# Side-chain requirements of a minibinder against a JAB domain-containing protein

The target was a JAB domain-containing protein from Pseudomonadota.

Target sequence: MMIKKYKNLQLHIEYSLIELMTKTAIHHYPNEYGGFLLGCYSDDFTKLYIKDFLWVDKYTNSPMEFRRELNVQIHNFEKIFQETGLYYIGEWHSHPNASAWYSLTDLQAMNNIASCNTVQIHNPILLILSISSNKLLDFNFFMFDESRLVVYE

Starting binder sequence: NSGDANTEEGKARRKKKRKKYKKQFDKLEKEWFKLVKEGALSEREQPDYRQKLVALLLNELDIVFR

Predicted complex (target, then binder):
Amino acid sequence: MMIKKYKNLQLHIEYSLIELMTKTAIHHYPNEYGGFLLGCYSDDFTKLYIKDFLWVDKYTNSPMEFRRELNVQIHNFEKIFQETGLYYIGEWHSHPNASAWYSLTDLQAMNNIASCNTVQIHNPILLILSISSNKLLDFNFFMFDESRLVVYE
Amino acid sequence: NSGDANTEEGKARRKKKRKKYKKQFDKLEKEWFKLVKEGALSEREQPDYRQKLVALLLNELDIVFR
């Protein structure tokens, strides 16, 4: 179990999940690839448990970009929640041969998600995996907080 | 990079798709507010309904990472 921290907040994830996500991303090397993060918060919302991830069937990608669509027939968040209690908590993608830091484009994407008051995803998570052709080089978990991405340490 | 992603035809297809999901999102959002206001959704049912809205939102938004 890996634990990351930001102020009084904790993010919990199994190392085996990071390894599986890394293998998925390397399969698409040298192009970016990604998908969704699934998890749940503790009752007081101070702890986030990232328990699963989803990849996508419909996308376009290059070494510098990942654009994806949600396939509602395959990625049914309502059904997943009913069956597992896990829900959408954020996004992940890879940076082949580049740092695990977010771009302005990544920040804008997270801001657009966080701006929808109806669904109230105020602090979506962004995981960036820096990869080579055969291994994980670095990774960061960011949380969107109002107008910026802050890093879990 | 997809050869279709940045063409005028590709942009038009994405815009049409986003408009479709926005329409579905707006419809479901109105139904959700109505049901909540009438007391017709239990506290347990609201998270399920929210996950439907999340799916439509994520399709409505043209999400790109770099």

All structures and mutational effects described here were computed rather than measured experimentally.

## The binder's terminal loops

The first design, S2E, was compared with the starting binder, which served as the initial template, and its predicted binding was indistinguishable. In the binder's N-terminal loop, S2 had only grazed target T60 and N61, and the glutamate found no stable partner. The mutation was not retained.

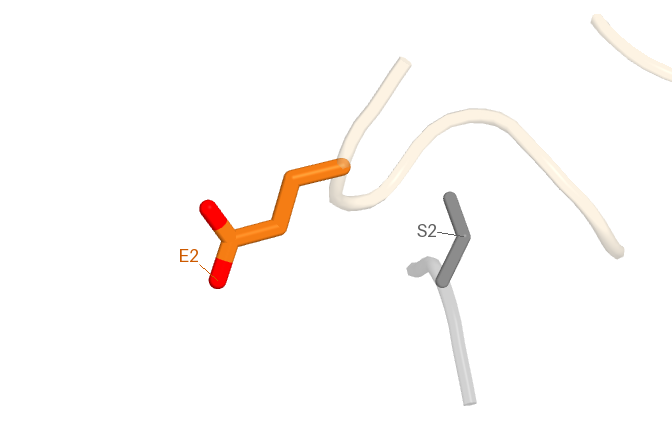
Close-up of S2E with the old binder laid onto the new pose, the old side chain gray and the new one orange; target residues, elsewhere blue, are too distant to be drawn. These views use one predicted model apiece and draw its polar contacts as dashes; the text counts only contacts that most of the models share.

The binder with V64S was expected to bind far less avidly than the template. V64, in the C-terminal loop, had rested against target E65, R67 and T105, whereas the serine variant could not be placed reliably on the target. Valine probably covered the nonpolar portions of these polar side chains, which a small hydroxyl-bearing residue would do poorly.

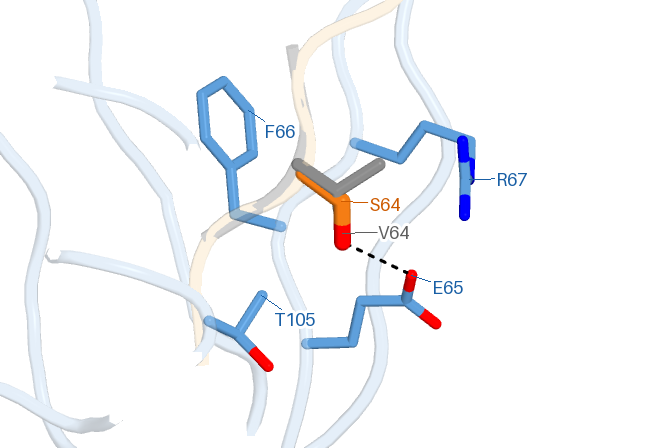
Close-up of V64S with target E65, F66, R67 and T105.

For N1L, the prediction was essentially no change in binding. The binder's first residue had brushed target N61, and leucine made no persistent contact. Binder V54 also lost its contact with target F77, and binder N59 with target L70, at no evident cost.

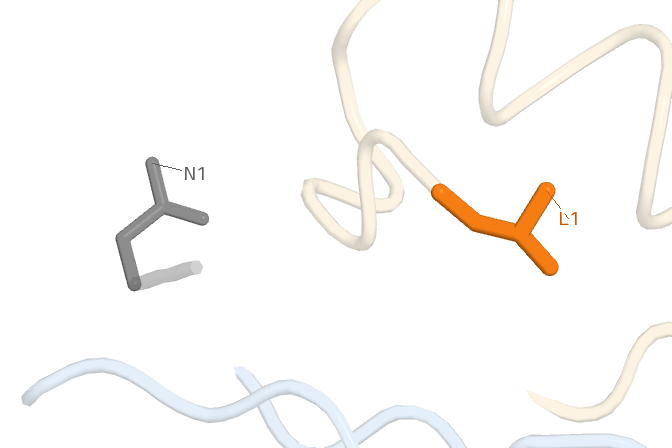
Close-up of N1L with the old binder laid onto the new pose and no target residue near enough to be drawn.

Weaker binding was computed for R66Q. The binder's terminal arginine had lain against target E65 and T105, forming a salt bridge with the former and a hydrogen bond with the latter, while its backbone hydrogen-bonded to target H95, S103 and D106. With glutamine, the binding geometry was uncertain, so the decline could not be traced to any one interaction.

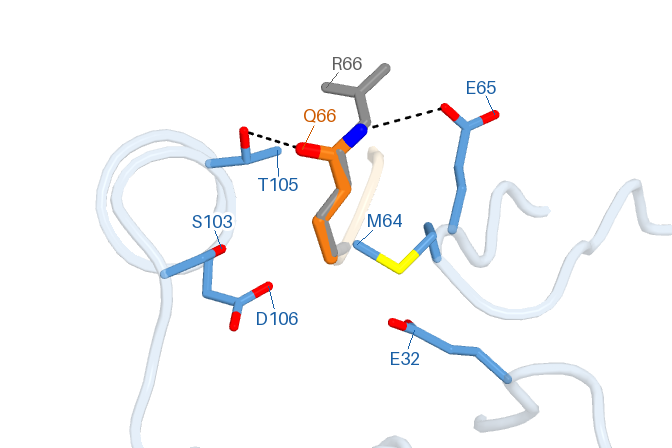
Close-up of R66Q with target E65, S103, T105 and D106.

The V64L design was set against the template, and its predicted binding was greatly inferior. Valine's fit against target E65, R67 and T105 gave way to a poorly defined complex. Since both serine and leucine fared badly, hydrophobicity alone seemed insufficient, and the site probably required the compact, β-branched shape of valine.

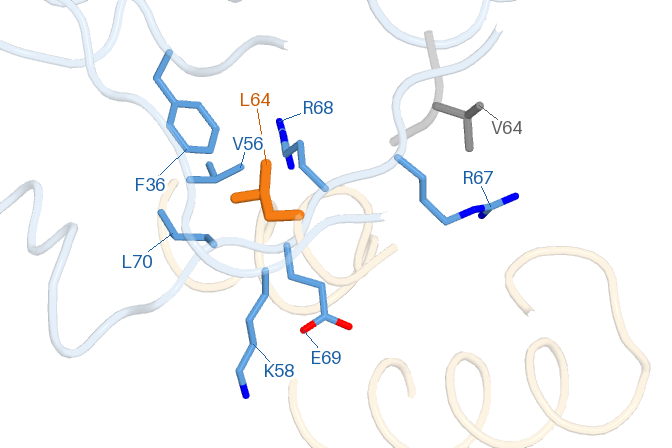
Close-up of V64L, with the variant laid onto the earlier design's pose, showing target residues including F36, R67, R68 and L70.

With F65K, the binder was predicted to hold the target much less tightly. Binder F65 had paired its backbone with that of target F66 and settled its ring among target E91, H93, D106, A109, M110 and L126. No dependable arrangement emerged for the lysine variant. Despite the nearby acidic residues, this partly nonpolar pocket appeared ill suited to a flexible, charged side chain.

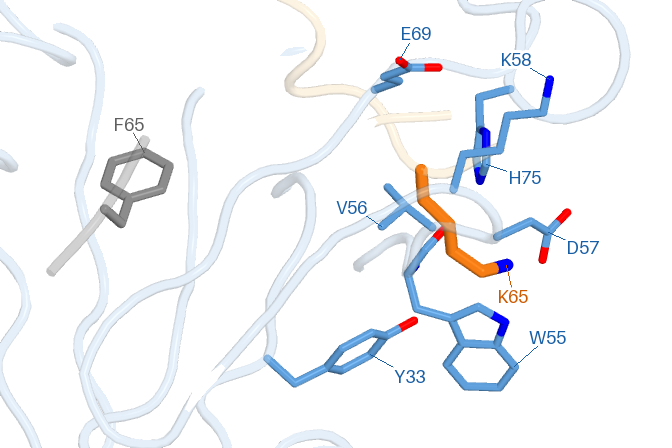
Close-up of F65K, with the variant laid onto the earlier design's pose, showing target residues including Y33, W55, D57 and E69.

## The helices and the adjoining loop

For W32H, modelled binding fell sharply. W32, in the binder's first helix, had made only glancing contact with target T118, and the histidine variant had no well-defined position on the target. So slight a contact did not explain the loss, although the large indole may have supported the binder's own fold.

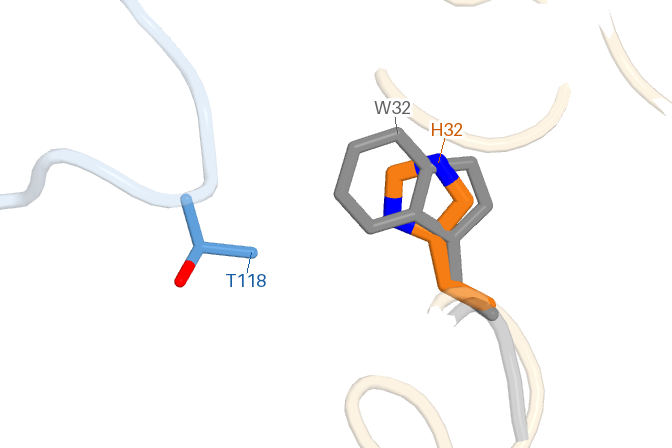
Close-up of W32H with target T118.

Much tighter binding was computed for P47M. In the binder's second helix, proline had touched target F81, whereas methionine reached both F81 and Y87. Binder R44 also came to lie against target F81 and hydrogen-bonded to the backbone of target Q82. The flexible thioether side chain plausibly suited this aromatic patch, and removing proline may have steadied the helix. This design became the template.

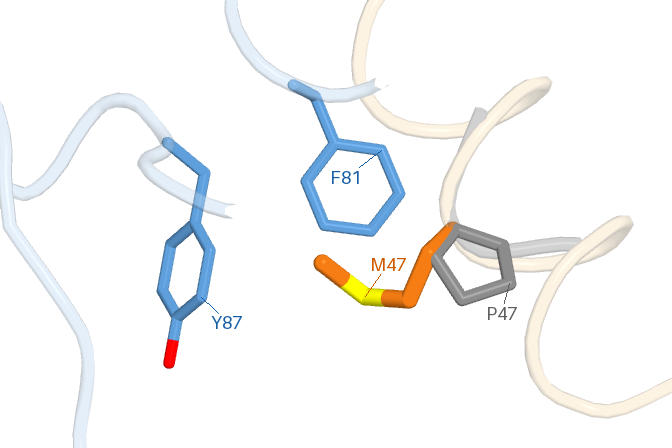
Close-up of P47M with target F81 and Y87.

Set against this new template, V54F was inferior in predicted binding. Binder V54, in the second helix, had sat among target F77, Y88, V119 and I121. Phenylalanine kept these neighbors and reached target I113, but binder F25 and L57 both lost contact with target V119. The larger ring seemed to gain its reach at the expense of the surrounding packing.

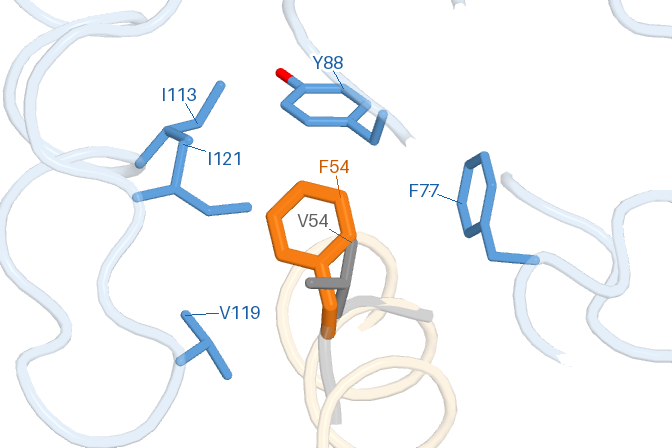
Close-up of V54F with target F77, Y88, I113, V119 and I121.

The binder carrying I63D was expected to bind far more weakly than the template. In the loop following the second helix, I63 had leaned on target R68 and I113 and shared a backbone hydrogen bond with R68. The aspartate variant could not be positioned with confidence. Any attraction to the arginine was presumably outweighed by the loss of nonpolar surface and the cost of desolvating a carboxylate.

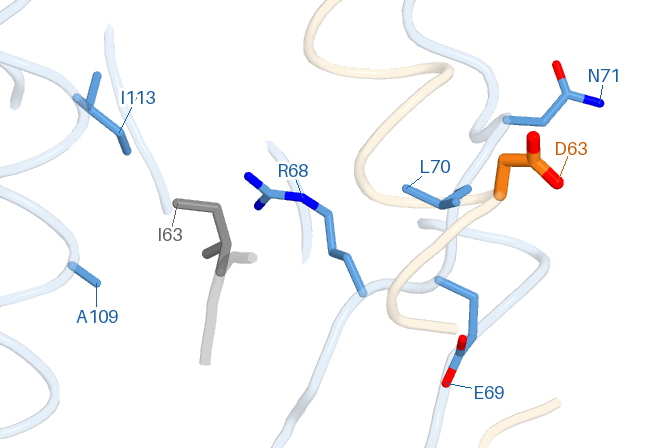
Close-up of I63D, with the variant laid onto the earlier design's pose, showing target residues including R68, L70, A109 and I113.

The prediction for L58F was a steep drop in binding. At this second-helix position, leucine and phenylalanine both contacted target F36, F77, Y88 and I113. Elsewhere, however, binder F25, V54 and L61 parted from target V119, I121 and N112, respectively. As at position 54, an aromatic ring probably overfilled the site and loosened its neighbors.

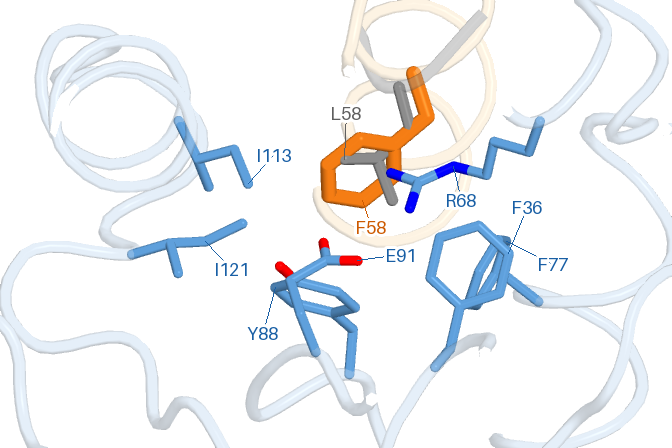
Close-up of L58F with target F36, F77, Y88, I113 and I121.

Essentially unaltered binding was computed for N59L. Binder N59, late in the second helix, had hydrogen-bonded to the backbone of target N71 and touched I74, whereas leucine only skimmed target L70 and V72. Binder A55 and V64 lost contact with target I74 and T105, respectively, and binder D48 came near the like-charged target E78. The asparagine appeared dispensable, but leucine offered no advantage, and the template was kept.

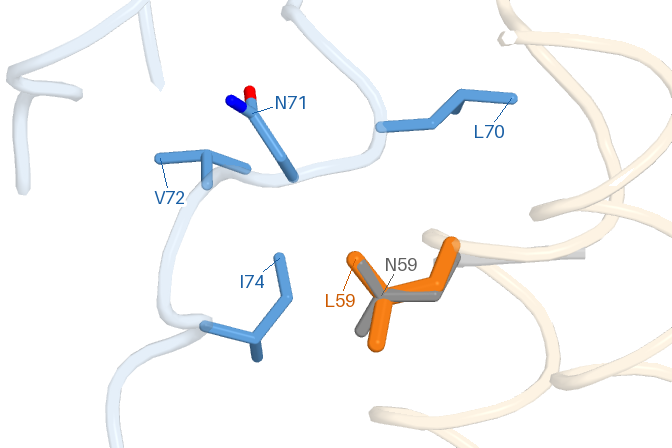
Close-up of N59L with target L70, N71, V72 and I74.

## Charged positions near target E65 and E78

The R66H design was compared with the template, and the two were indistinguishable in predicted binding. Histidine gave up the packing and salt bridge with target E65 but stayed against T105. Its backbone kept the hydrogen bonds to target H95 and D106 and also engaged H93. The salt bridge therefore seemed unnecessary, and backbone anchoring may have mattered more. The contacts did not reveal why glutamine had fared worse on the earlier template. Arginine was retained.

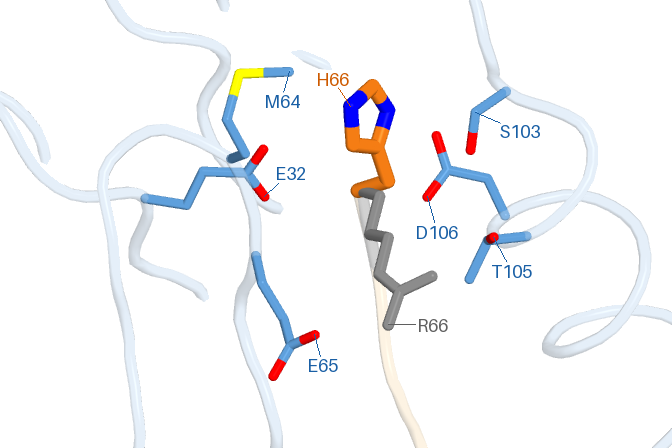
Close-up of R66H with target E65, S103, T105 and D106.

The binder with D48A was predicted to bind more avidly than the template. Both side chains at this second-helix position contacted target F81, and the differences lay elsewhere. Binder R14 met target R67, binder K17 formed a salt bridge with target E69, and binder Q51 hydrogen-bonded to the backbone of target Y88. Meanwhile, binder K17 and Y21 left target L70, and binder A55 left target I74.

Alanine favors helices and may have been a better neighbor for an aromatic ring. It may also have relieved repulsion from target E78, which lay near the aspartate in some models, though not in that of the immediate template. The design carrying P47M and D48A became the template.

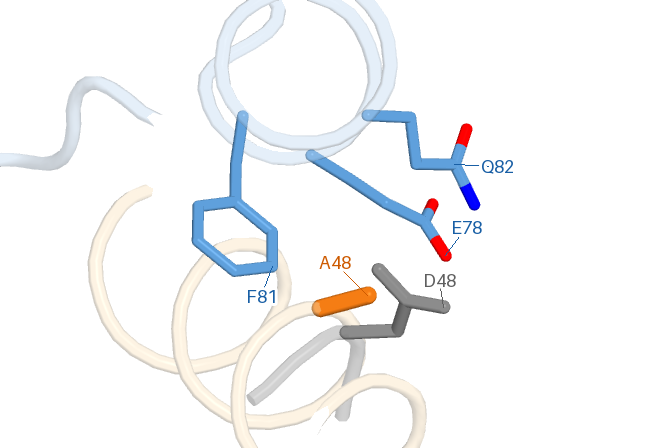
Close-up of D48A with target E78, F81 and Q82.

## Loop contacts along target Y59 to F66

When N1L was tried on this template, predicted binding stayed level. The asparagine's faint contacts with target Y59, T60 and N61 disappeared, and leucine again found no lasting partner. The backbone of binder R66 gained a hydrogen bond to target S103, while binder R50 lost contact with target Q120.

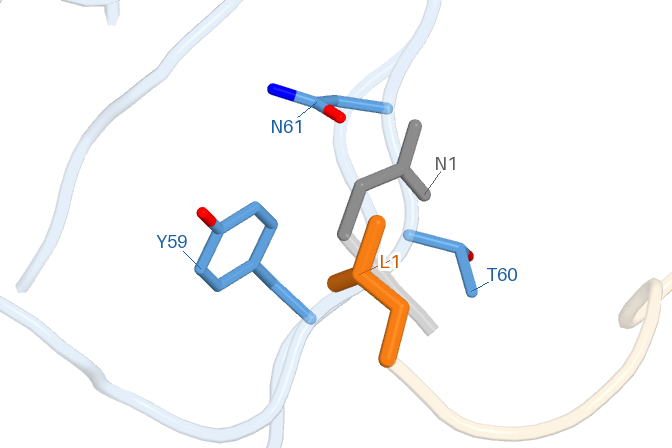
Close-up of N1L with target Y59, T60 and N61.

No appreciable change in binding was computed for N1S. Serine lightly touched target T60 and N61, much as asparagine had, though it no longer reached Y59. The binder's first side chain thus appeared to contribute little, and asparagine stayed in the template.

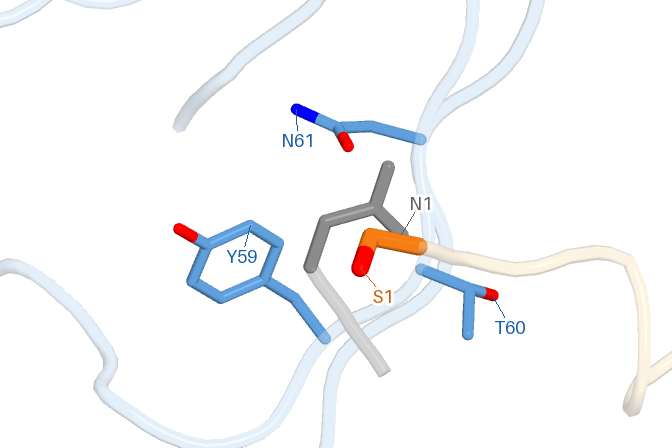
Close-up of N1S with target Y59, T60 and N61.

The F65L design was set against the template, and its modelled binding was comparable. Leucine preserved the backbone pairing with target F66 and the contacts with H93 and D106, but not those with E91, A109, M110 or L126. Binder R14 gained a hydrogen bond to the backbone of target R68, and binder R14 and K17 both met target L70. Conversely, binder N59 lost its hydrogen bond to the backbone of target L70, and binder I63 its packing against target R68. Taken with F65K, this suggested that position 65 needed nonpolar character more than an aromatic ring. Phenylalanine was kept.

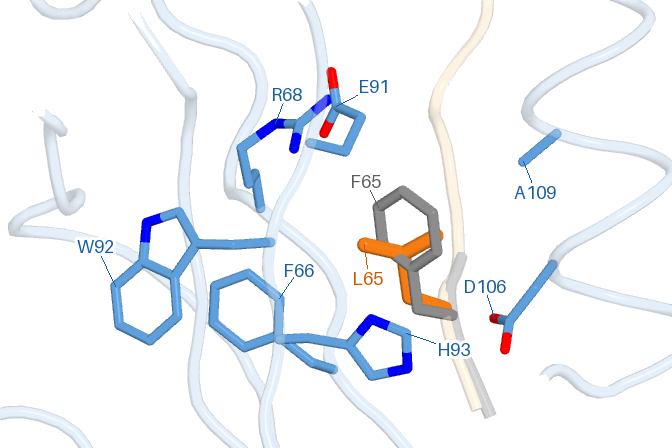
Close-up of F65L with target F66, E91, H93, D106 and A109.

The binder with S2D was expected to bind about as avidly as the template. Serine had hydrogen-bonded to the backbone of target Y59, and aspartate did so through its own backbone, while binder N1 settled against the same tyrosine. As with S2E, a negative charge here seemed neither useful nor harmful, and the mutation was not carried forward.

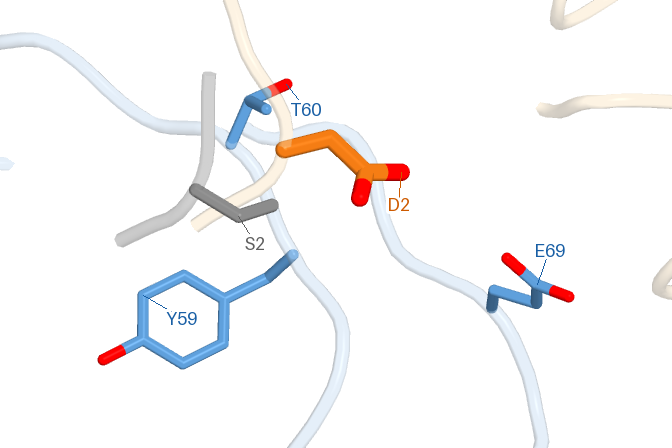
Close-up of S2D with target Y59, T60 and E69.

## The interface as a whole

The best design carried P47M and D48A. Its interface was modelled with confidence, and its predicted binding was far better than that of the starting binder.

Final binder sequence: NSGDANTEEGKARRKKKRKKYKKQFDKLEKEWFKLVKEGALSEREQMAYRQKLVALLLNELDIVFR

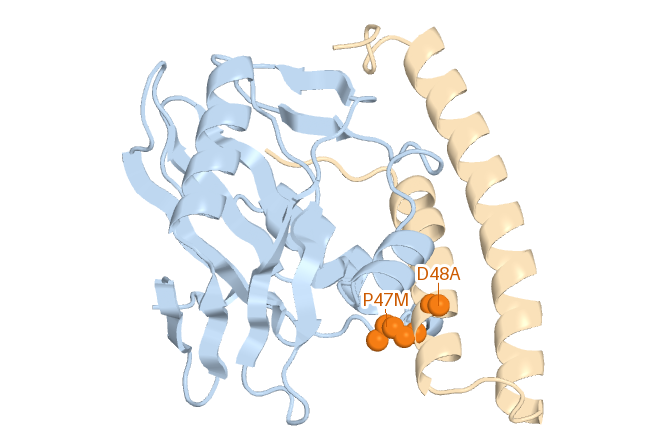
The whole final complex, with the target pale blue, the binder pale orange and the side chains changed by P47M and D48A as orange spheres.

The predictions favored a binder whose second helix laid aliphatic side chains against the target's hydrophobic surface. Binder V54 and L58 occupied the region formed by target F36, F77, Y88, I113, V119 and I121, flanked by binder F25, L57 and L61, and phenylalanine at either 54 or 58 was disfavored. Beside target F81, methionine was preferred to proline at binder position 47, and alanine to aspartate at 48. In the first helix, W32 was strongly preferred to histidine despite its modest contact with target T118.

In the binder's C-terminal loop, the predictions favored isoleucine at 63, valine at 64, phenylalanine or leucine at 65, and arginine or histidine over glutamine at 66, with the backbone hydrogen-bonded to target F66, H95 and D106. Binder positions 1, 2 and 59 tolerated the mutations tried. The changes most clearly to be avoided, by these predictions, were aspartate at 63, lysine at 65, a smaller polar or a larger side chain at 64, histidine at 32, and aromatic bulk at 58.